# Side-chain swaps in a minibinder against a DUF4336 domain-containing protein

The target is a DUF4336 domain-containing protein from Pseudomonadota, and the sequence used here may be one domain of it. Its binding site consists mostly of strands rich in tryptophan, valine and leucine, together with loop and helix residues.

Target sequence: MSLHAVANDLWLVEGPLVDFHGFPYPTRSVIVRLPGGALWIWSPVHLTEGLRREVEALGTIAHLVSPNKLHHLSLSDWHAAYPDAKLWGLPSTLARRRDLAFAGVLGGTPRKTGPG

The starting design is a 93-residue minibinder: NEAAALMIKFVVEMTAMMENNEDPEGIKAAINRAKEHMKELKKLKKETKDKRLKKVIRKMMKAFRKYMKEKKLSEEIMEELFEIMDELVELLQ

Co-folded model of the target and the binder:
Amino acid sequence: MSLHAVANDLWLVEGPLVDFHGFPYPTRSVIVRLPGGALWIWSPVHLTEGLRREVEALGTIAHLVSPNKLHHLSLSDWHAAYPDAKLWGLPSTLARRRDLAFAGVLGGTPRKTGPG
Amino acid sequence: NEAAALMIKFVVEMTAMMENNEDPEGIKAAINRAKEHMKELKKLKKETKDKRLKKVIRKMMKAFRKYMKEKKLSEEIMEELFEIMDELVELLQ
Repeated sequence: MSLHAVANDLWLVEGPLVDFHGFPYPTRSVIVRLPGGALWIWSPVHLTEGLRREVEALGTIAHLVSPNKLHHLSLSDWHAAYPDAKLWGLPSTLARRRDLAFAGVLGGTPRKTGPG
Repeated sequence: NEAAALMIKFVVEMTAMMENNEDPEGIKAAINRAKEHMKELKKLKKETKDKRLKKVIRKMMKAFRKYMKEKKLSEEIMEELFEIMDELVELLQ
């Protein structure tokens, strides 16, 4: 499992298949580096030591986004590895992963994560 | 597909700007950046013959127009952006 550069500051990572309602489902992360070197990691796949080394070479792991219930499965491992990274998720993800301290709710009712 | 890659960057950049926008100057900057993205999306829509990409472009333009009108990142807009991201990643294969 390794990063595939698909454009400047854009990588894809293929992860292992996961079980989704009895069916094997492919997992995939999108990694974007924004100006300043901050990495946004969209849908984090299973974190291996090899992947960890590759991602850390790209920039600061600043944001971890879990857009749906399939993609929250690896969040605890990523957050443990990068405790300063902000976790972002939809309300349904927050309800299921109360064990994680999400920094904000994407697409929900505005909260004190930013001005209203 | 270079167009899909560019559009993925648009989604992430707009998410970052819209989510981290805490003041009127930040909202103004995000709206101006969305307008720039809209111009690029119009060009991509005219140039591509890929029906799947055209559909995703229209979805993204609709989502950015909603943001520019509402001036905040609603749950509806974010759900649309997440769906767009999934579709764009499929197009990169």

All structures and binding outcomes described here come from computational prediction, not from measurement.

Initially, binder helix 1 lies against target L10, V32, W40 and W88, while helix 4 runs from target P91 across W42 to R28. Each trial makes one or more swaps in the best design so far, called the template.

## 1. E19M

Versus the template, the E19M variant is probably an equally good binder. In helix 1, binder E19 rests on target W88, whereas methionine also reaches W40 and L106. The pose shifts, and binder F82 leaves target L90. The wider hydrophobic contact brings no evident net benefit, so the starting design remains the template.

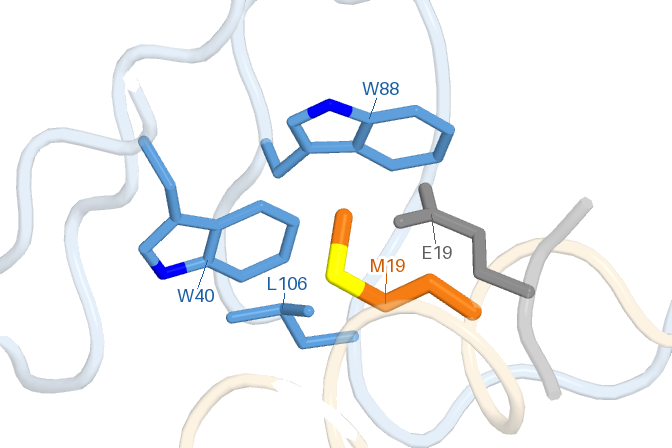
E19M beside target W40, W88 and L106, with the old side chain gray, the new one orange and target residues blue. Dashes in these pictures mark polar contacts in a single prediction; the discussion ignores those that don't recur across predictions.

## 2. N20A+S74T+E79M+E90P

The predicted affinity of the N20A+S74T+E79M+E90P variant rises above the template's. In helix 4, binder E79 only grazes target L90, but methionine packs against it, a natural pairing of nonpolar side chains. Binder A20 and T74 make no lasting target contact, and P90 merely brushes target R28.

As the pose shifts, binder V89 settles on target V30 and binder A16 moves from target W40 to L34. Binder M79 plausibly contributes, although no swap is tested alone. All four are carried forward.

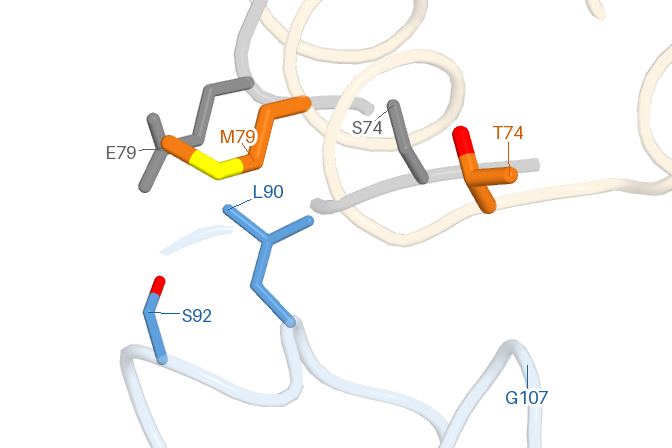
E79M and S74T with target L90, S92 and G107.

## 3. E13K

In silico, E13K should lower affinity for the target. Binder E13, in helix 1, lightly touches target L34, while lysine finds no steady partner. Farther away, binder E75 loses target P91. The charge reversal may matter, but these small contact changes do not explain the result, and the swap is dropped.

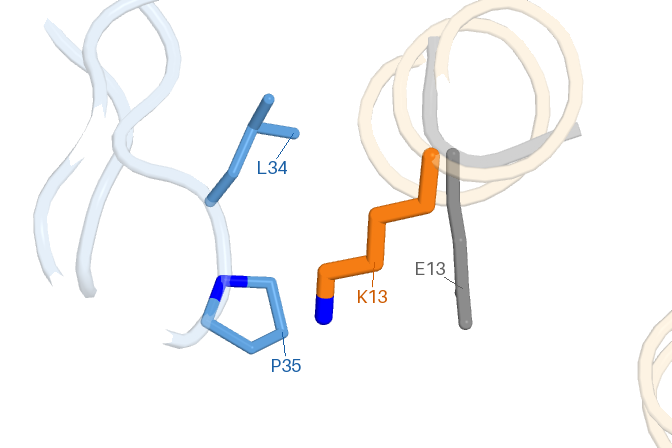
E13K near target L34 and P35.

## 4. E19R

Against the template, E19R is predicted to bind more weakly. Arginine keeps the glutamate's contact with target W88 and adds a hydrogen bond to the backbone of target V105. Binder T15 regains target W40, but binder A16 leaves target L34. The new bond may not repay the cost of ordering a long, charged side chain, and E19 stays.

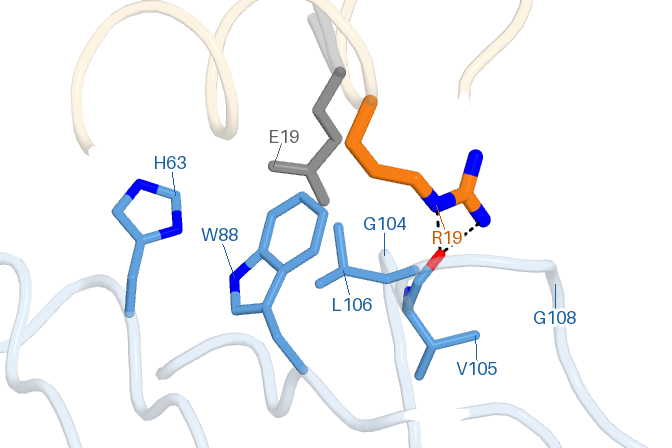
E19R among target H63, W88, V105 and L106.

## 5. F82I

F82I is expected to weaken the complex with the target. Binder F82 projects from helix 4 into a hydrophobic patch formed by target W42, V65, P67 and L90. Isoleucine retains only W42 from this patch and picks up L106. A shorter, branched side chain apparently cannot cover the same surface as the ring, so the template is unchanged.

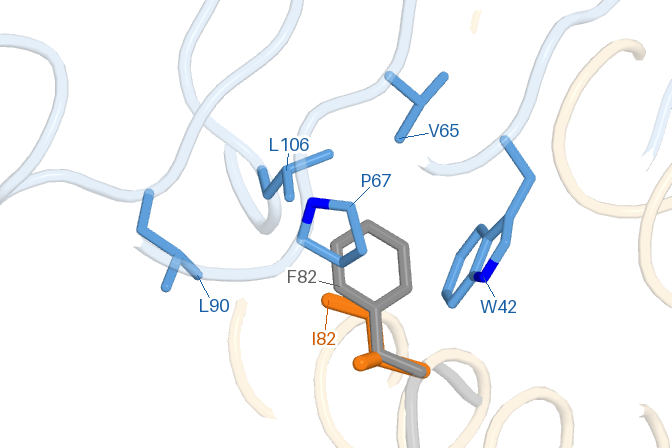
F82I with target W42, V65, P67, L90 and L106.

## 6. Q93L

With Q93L, the template will probably be matched as a binder of the target. The binder's terminal glutamine skims target E14 and R28, while leucine lies more closely against R28. Packing at a potentially mobile chain end may be worth little, and the swap is not kept.

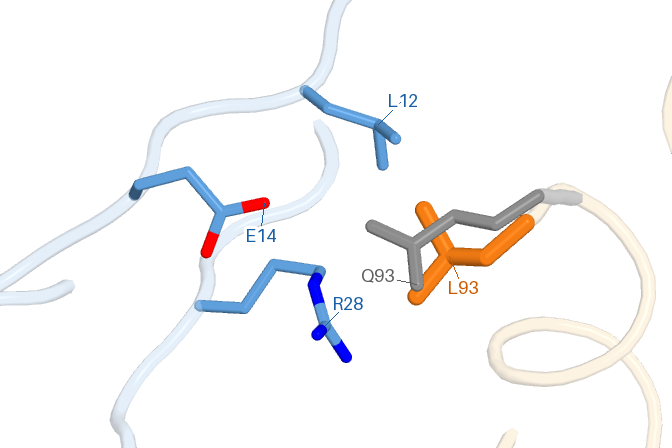
Q93L beside target L12, E14 and R28.

## 7. D86W

Compared with the template, the D86W variant is predicted to be a far weaker binder. Binder D86, in helix 4, hardly meets target W42, whereas tryptophan presses on target R28, V30, S43 and H71. The pose shifts, separating binder V89 from target V30 and binder A16 from target L34. The bulky ring seems to gain its contacts by disturbing the existing fit, and it is discarded.

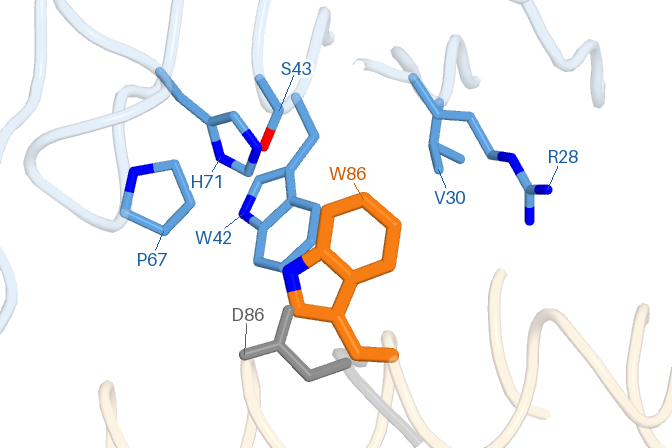
D86W among target R28, V30, W42, S43 and H71.

## 8. K9N+E19N+F82L+M85A

The modelled affinity of K9N+E19N+F82L+M85A sinks below the template's. In helix 1, binder N9 loses the lysine's hydrogen bond to the target N8 backbone, and binder N19 trades packing on target W88 for a hydrogen bond to K86. In helix 4, binder L82 and A85 still meet target W42, but the rest of the phenylalanine's patch is vacated. Reduced hydrophobic coverage is a possible cause, though no single swap can be blamed. None is retained.

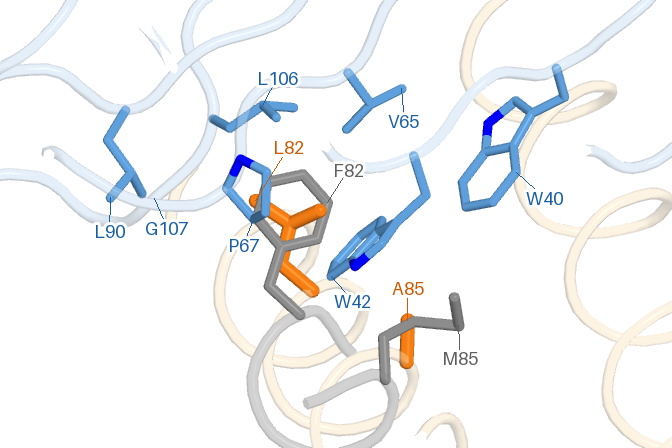
F82L and M85A with target W40, W42, V65, P67 and L90.

## 9. F82N

By computation, F82N should reduce affinity for the target. Where binder F82 fills the hydrophobic patch, asparagine only grazes target W42 and P67, and the pose shifts. A small polar amide presumably gains little in return for shedding water against this nonpolar surface. The template keeps its phenylalanine.

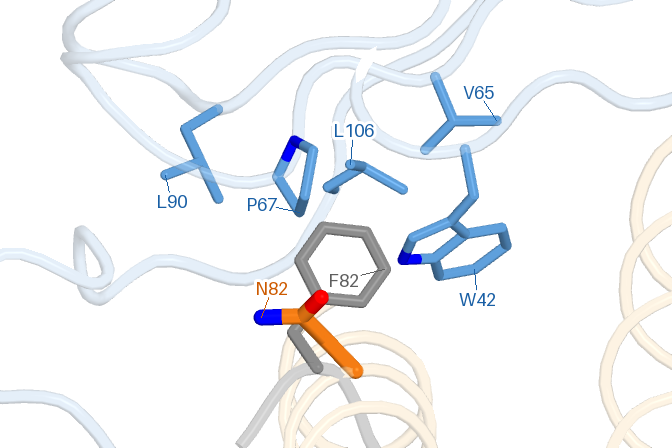
F82N facing target W42, V65, P67, L90 and L106.

## 10. A5L+I8D+L73S+E75S

For A5L+I8D+L73S+E75S versus the template, the prediction is much weaker binding. Binder L5 and S73 have no stable target partners, and binder S75 contacts target G107 in place of P91. Binder D8 brings a negative charge near target D9 and nonpolar V32, which may be unfavorable. In the shifted pose, binder V12 also loses target V32 and W40. The effects cannot be separated, and the set is dropped.

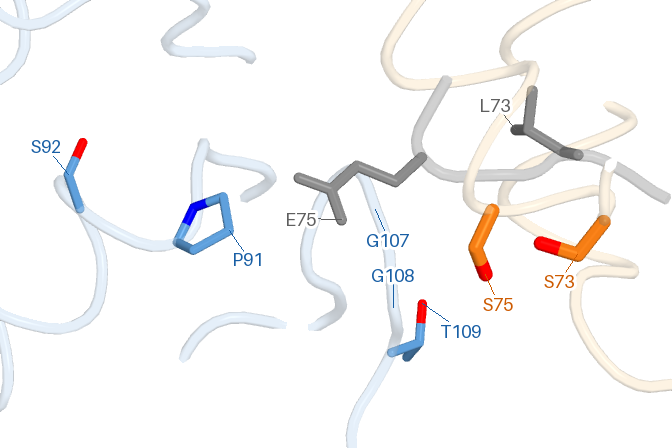
E75S and L73S near target P91, S92, G107 and G108.

## 11. F82L

F82L on its own is expected to weaken the complex. Leucine at this binder position touches target L90 and L106 but gives up W42, V65 and P67. Taken with the isoleucine and asparagine variants, this suggests that the patch rewards a broad aromatic ring beyond hydrophobicity alone. F82 is retained.

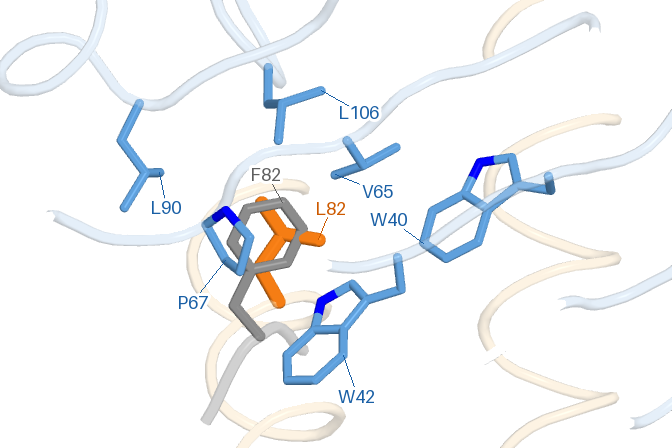
F82L with target W42, V65, P67, L90 and L106.

## 12. V89S

If V89S is made, the template is predicted to be the better binder by a wide margin. Binder V89, late in helix 4, packs against target V30. Serine loses that contact, with a backbone hydrogen bond to target R28 appearing instead, and binder A16 leaves target L34. The polar bond appears a poor substitute for snug valine-to-valine packing, so V89 stays.

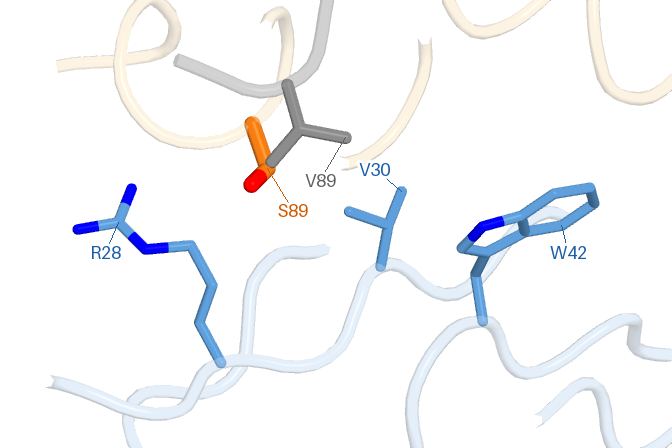
V89S beside target R28, V30 and W42.

## 13. K9V+E19F+E75Y+M79S

Versus the template, K9V+E19F+E75Y+M79S is predicted to be a much weaker binder. The swaps replace binder residues that contact target N8, W88, P91 and L90, respectively, altering both interface helices at once. The variant cannot be placed reliably on the target, so its contacts offer no explanation, and it is set aside.

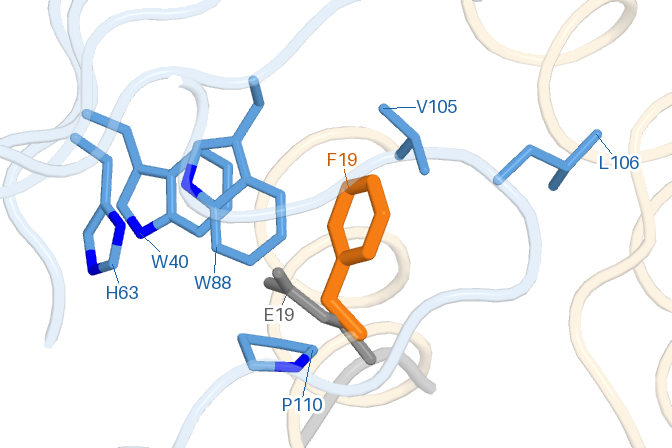
E19F with target W40, H63, W88 and L106.

## 14. K9L+E19P+L73M+V89Y

The computed affinity of K9L+E19P+L73M+V89Y falls far below the template's. Binder L9 exchanges the hydrogen bond to target N8 for packing on V32, binder P19 loses target W88, and binder M73 only skims target G107 and G108. Binder Y89 leaves target V30 for L12 and R28, hydrogen-bonding to target E14. Helix strain from proline or the bulk of tyrosine could underlie the shifted pose. No swap is carried forward.

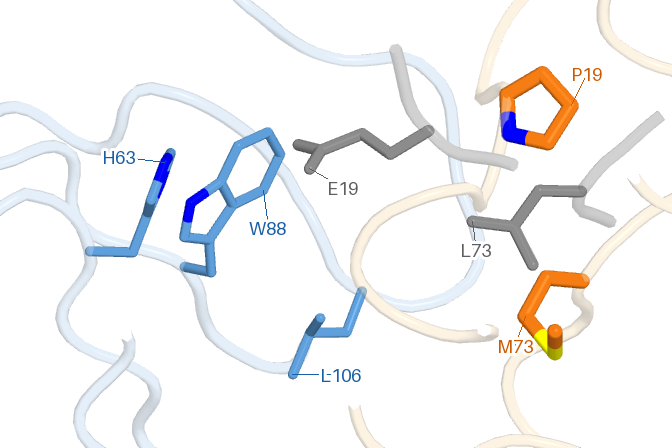
E19P and L73M with target H63, W88 and L106.

## 15. K43R

In silico, K43R should not alter affinity for the target. The position lies in binder helix 2, where neither side chain holds a target contact, and the positive charge is conserved. Contacts change elsewhere, with binder L92 gaining target L10 and binder E75 losing target P91, but the template stands.

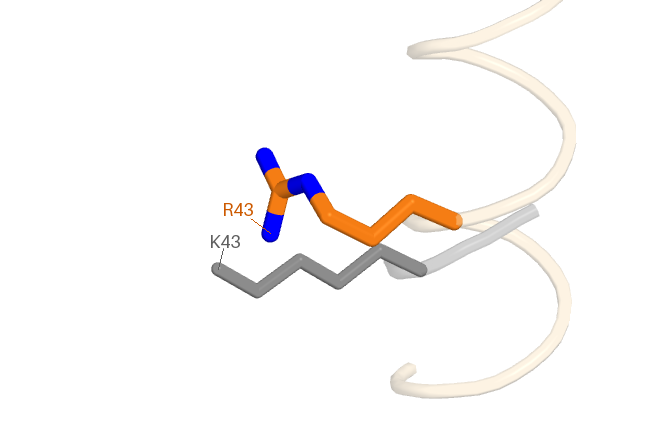
K43R, with no target residue close enough to be drawn.

## 16. V89Y

V89Y alone, set against the template, is predicted to bind far more weakly. Tyrosine keeps the valine's contact with target V30 and extends to L12 and R28, while binder A16 moves from target L34 to W40. Since serine also fares badly, this position seems to need a side chain that is both compact and nonpolar. Valine remains.

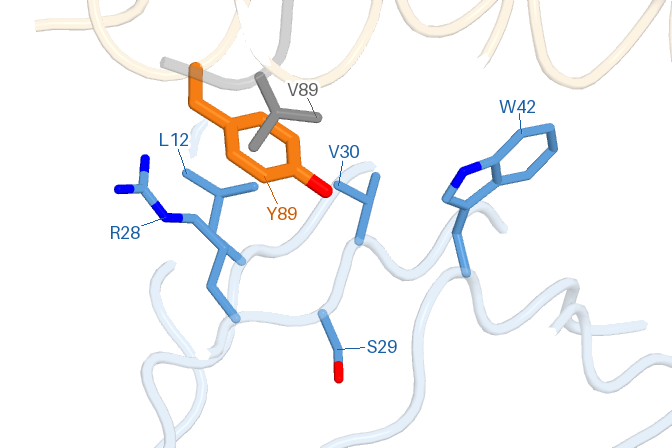
V89Y among target L12, R28, V30 and W42.

## 17. V12P

V12P is expected to strengthen the complex with the target. Binder V12, in helix 1, rests on target V32 and W40, whereas proline sits against L34 and P35. The pose shifts, bringing binder M7 onto target L10 and V32 and binder I8 onto target L10. Binder K9 loses its hydrogen bond to target N8, and binder A16 leaves target L34.

Proline lacks a backbone amide hydrogen and often disrupts helices, yet here it may help helix 1 seat better on the nonpolar strands. This variant becomes the template.

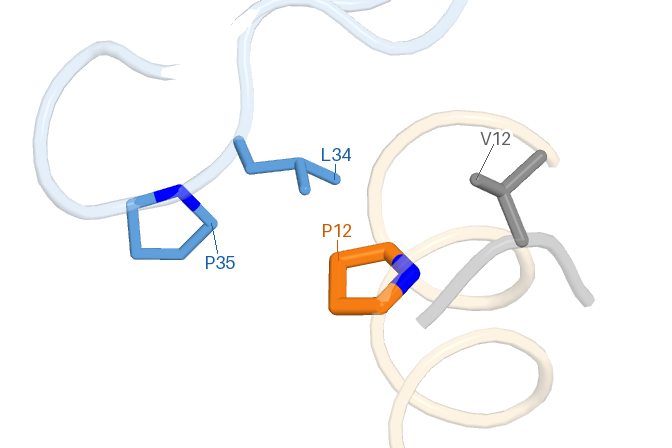
V12P beside target L34 and P35, with the old binder laid onto the new pose.

## 18. A4I+M7F+E19L+M79F

If A4I+M7F+E19L+M79F goes ahead, the template is expected to remain much the better binder. Binder I4 packs against target V6, binder F7 adds target V30, and binder F79 keeps target L90. However, binder L19 cannot form the salt bridge that E19 now makes with target K86, and binder I8, P12 and T15 lose target L10, L34 and H63, respectively. These losses may outweigh the added hydrophobic bulk, though no swap is isolated. The set is dropped.

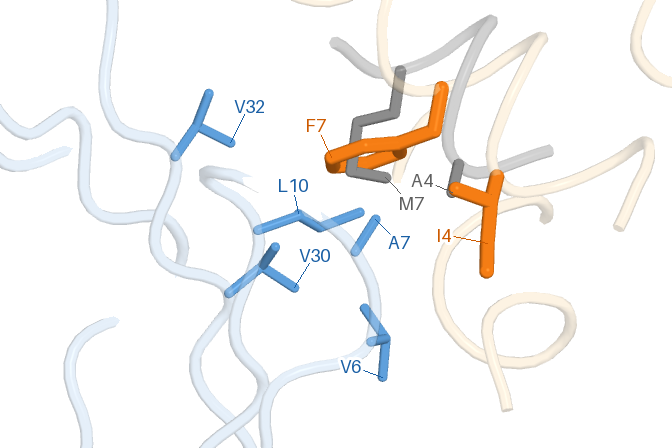
M7F and A4I with target V6, A7, L10, V30 and V32.

## The final design and the target's preferences

The best design carries V12P+N20A+S74T+E79M+E90P and is predicted to bind far better than the starting design.

Final sequence: NEAAALMIKFVPEMTAMMEANEDPEGIKAAINRAKEHMKELKKLKKETKDKRLKKVIRKMMKAFRKYMKEKKLTEEIMMELFEIMDELVPLLQ

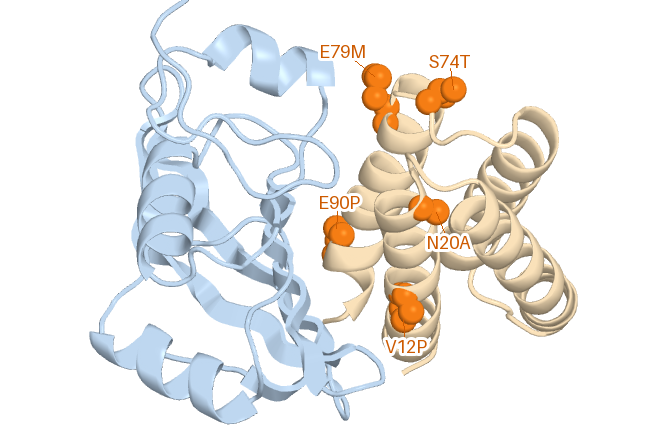
The whole final complex, with the target pale blue, the binder pale orange and side chains that differ from the start as orange spheres.

The predictions favor two helices with closely fitted, largely nonpolar faces. On binder helix 4, the clearest preferences are an aromatic ring at position 82, covering target W42, V65, P67 and L90, and a compact hydrophobic residue at 89, against target V30. Binder M78, M79 and M85 extend this surface, although their individual contributions are untested.

On binder helix 1, the predictions favor proline at 12, against target L34 and P35. In that pose, binder M7, I8 and V11 cover the stretch around target L10 and V32, binder T15 hydrogen-bonds to target W40, and binder E19 lies on target W88 while pairing with K86.

They disfavor smaller side chains at binder position 82, a small polar residue at 89, bulky aromatics at 86 or 89, and positive charge at 13 or 19. Added contacts alone do not ensure stronger predicted binding, and the fit of both helices together appears to matter more.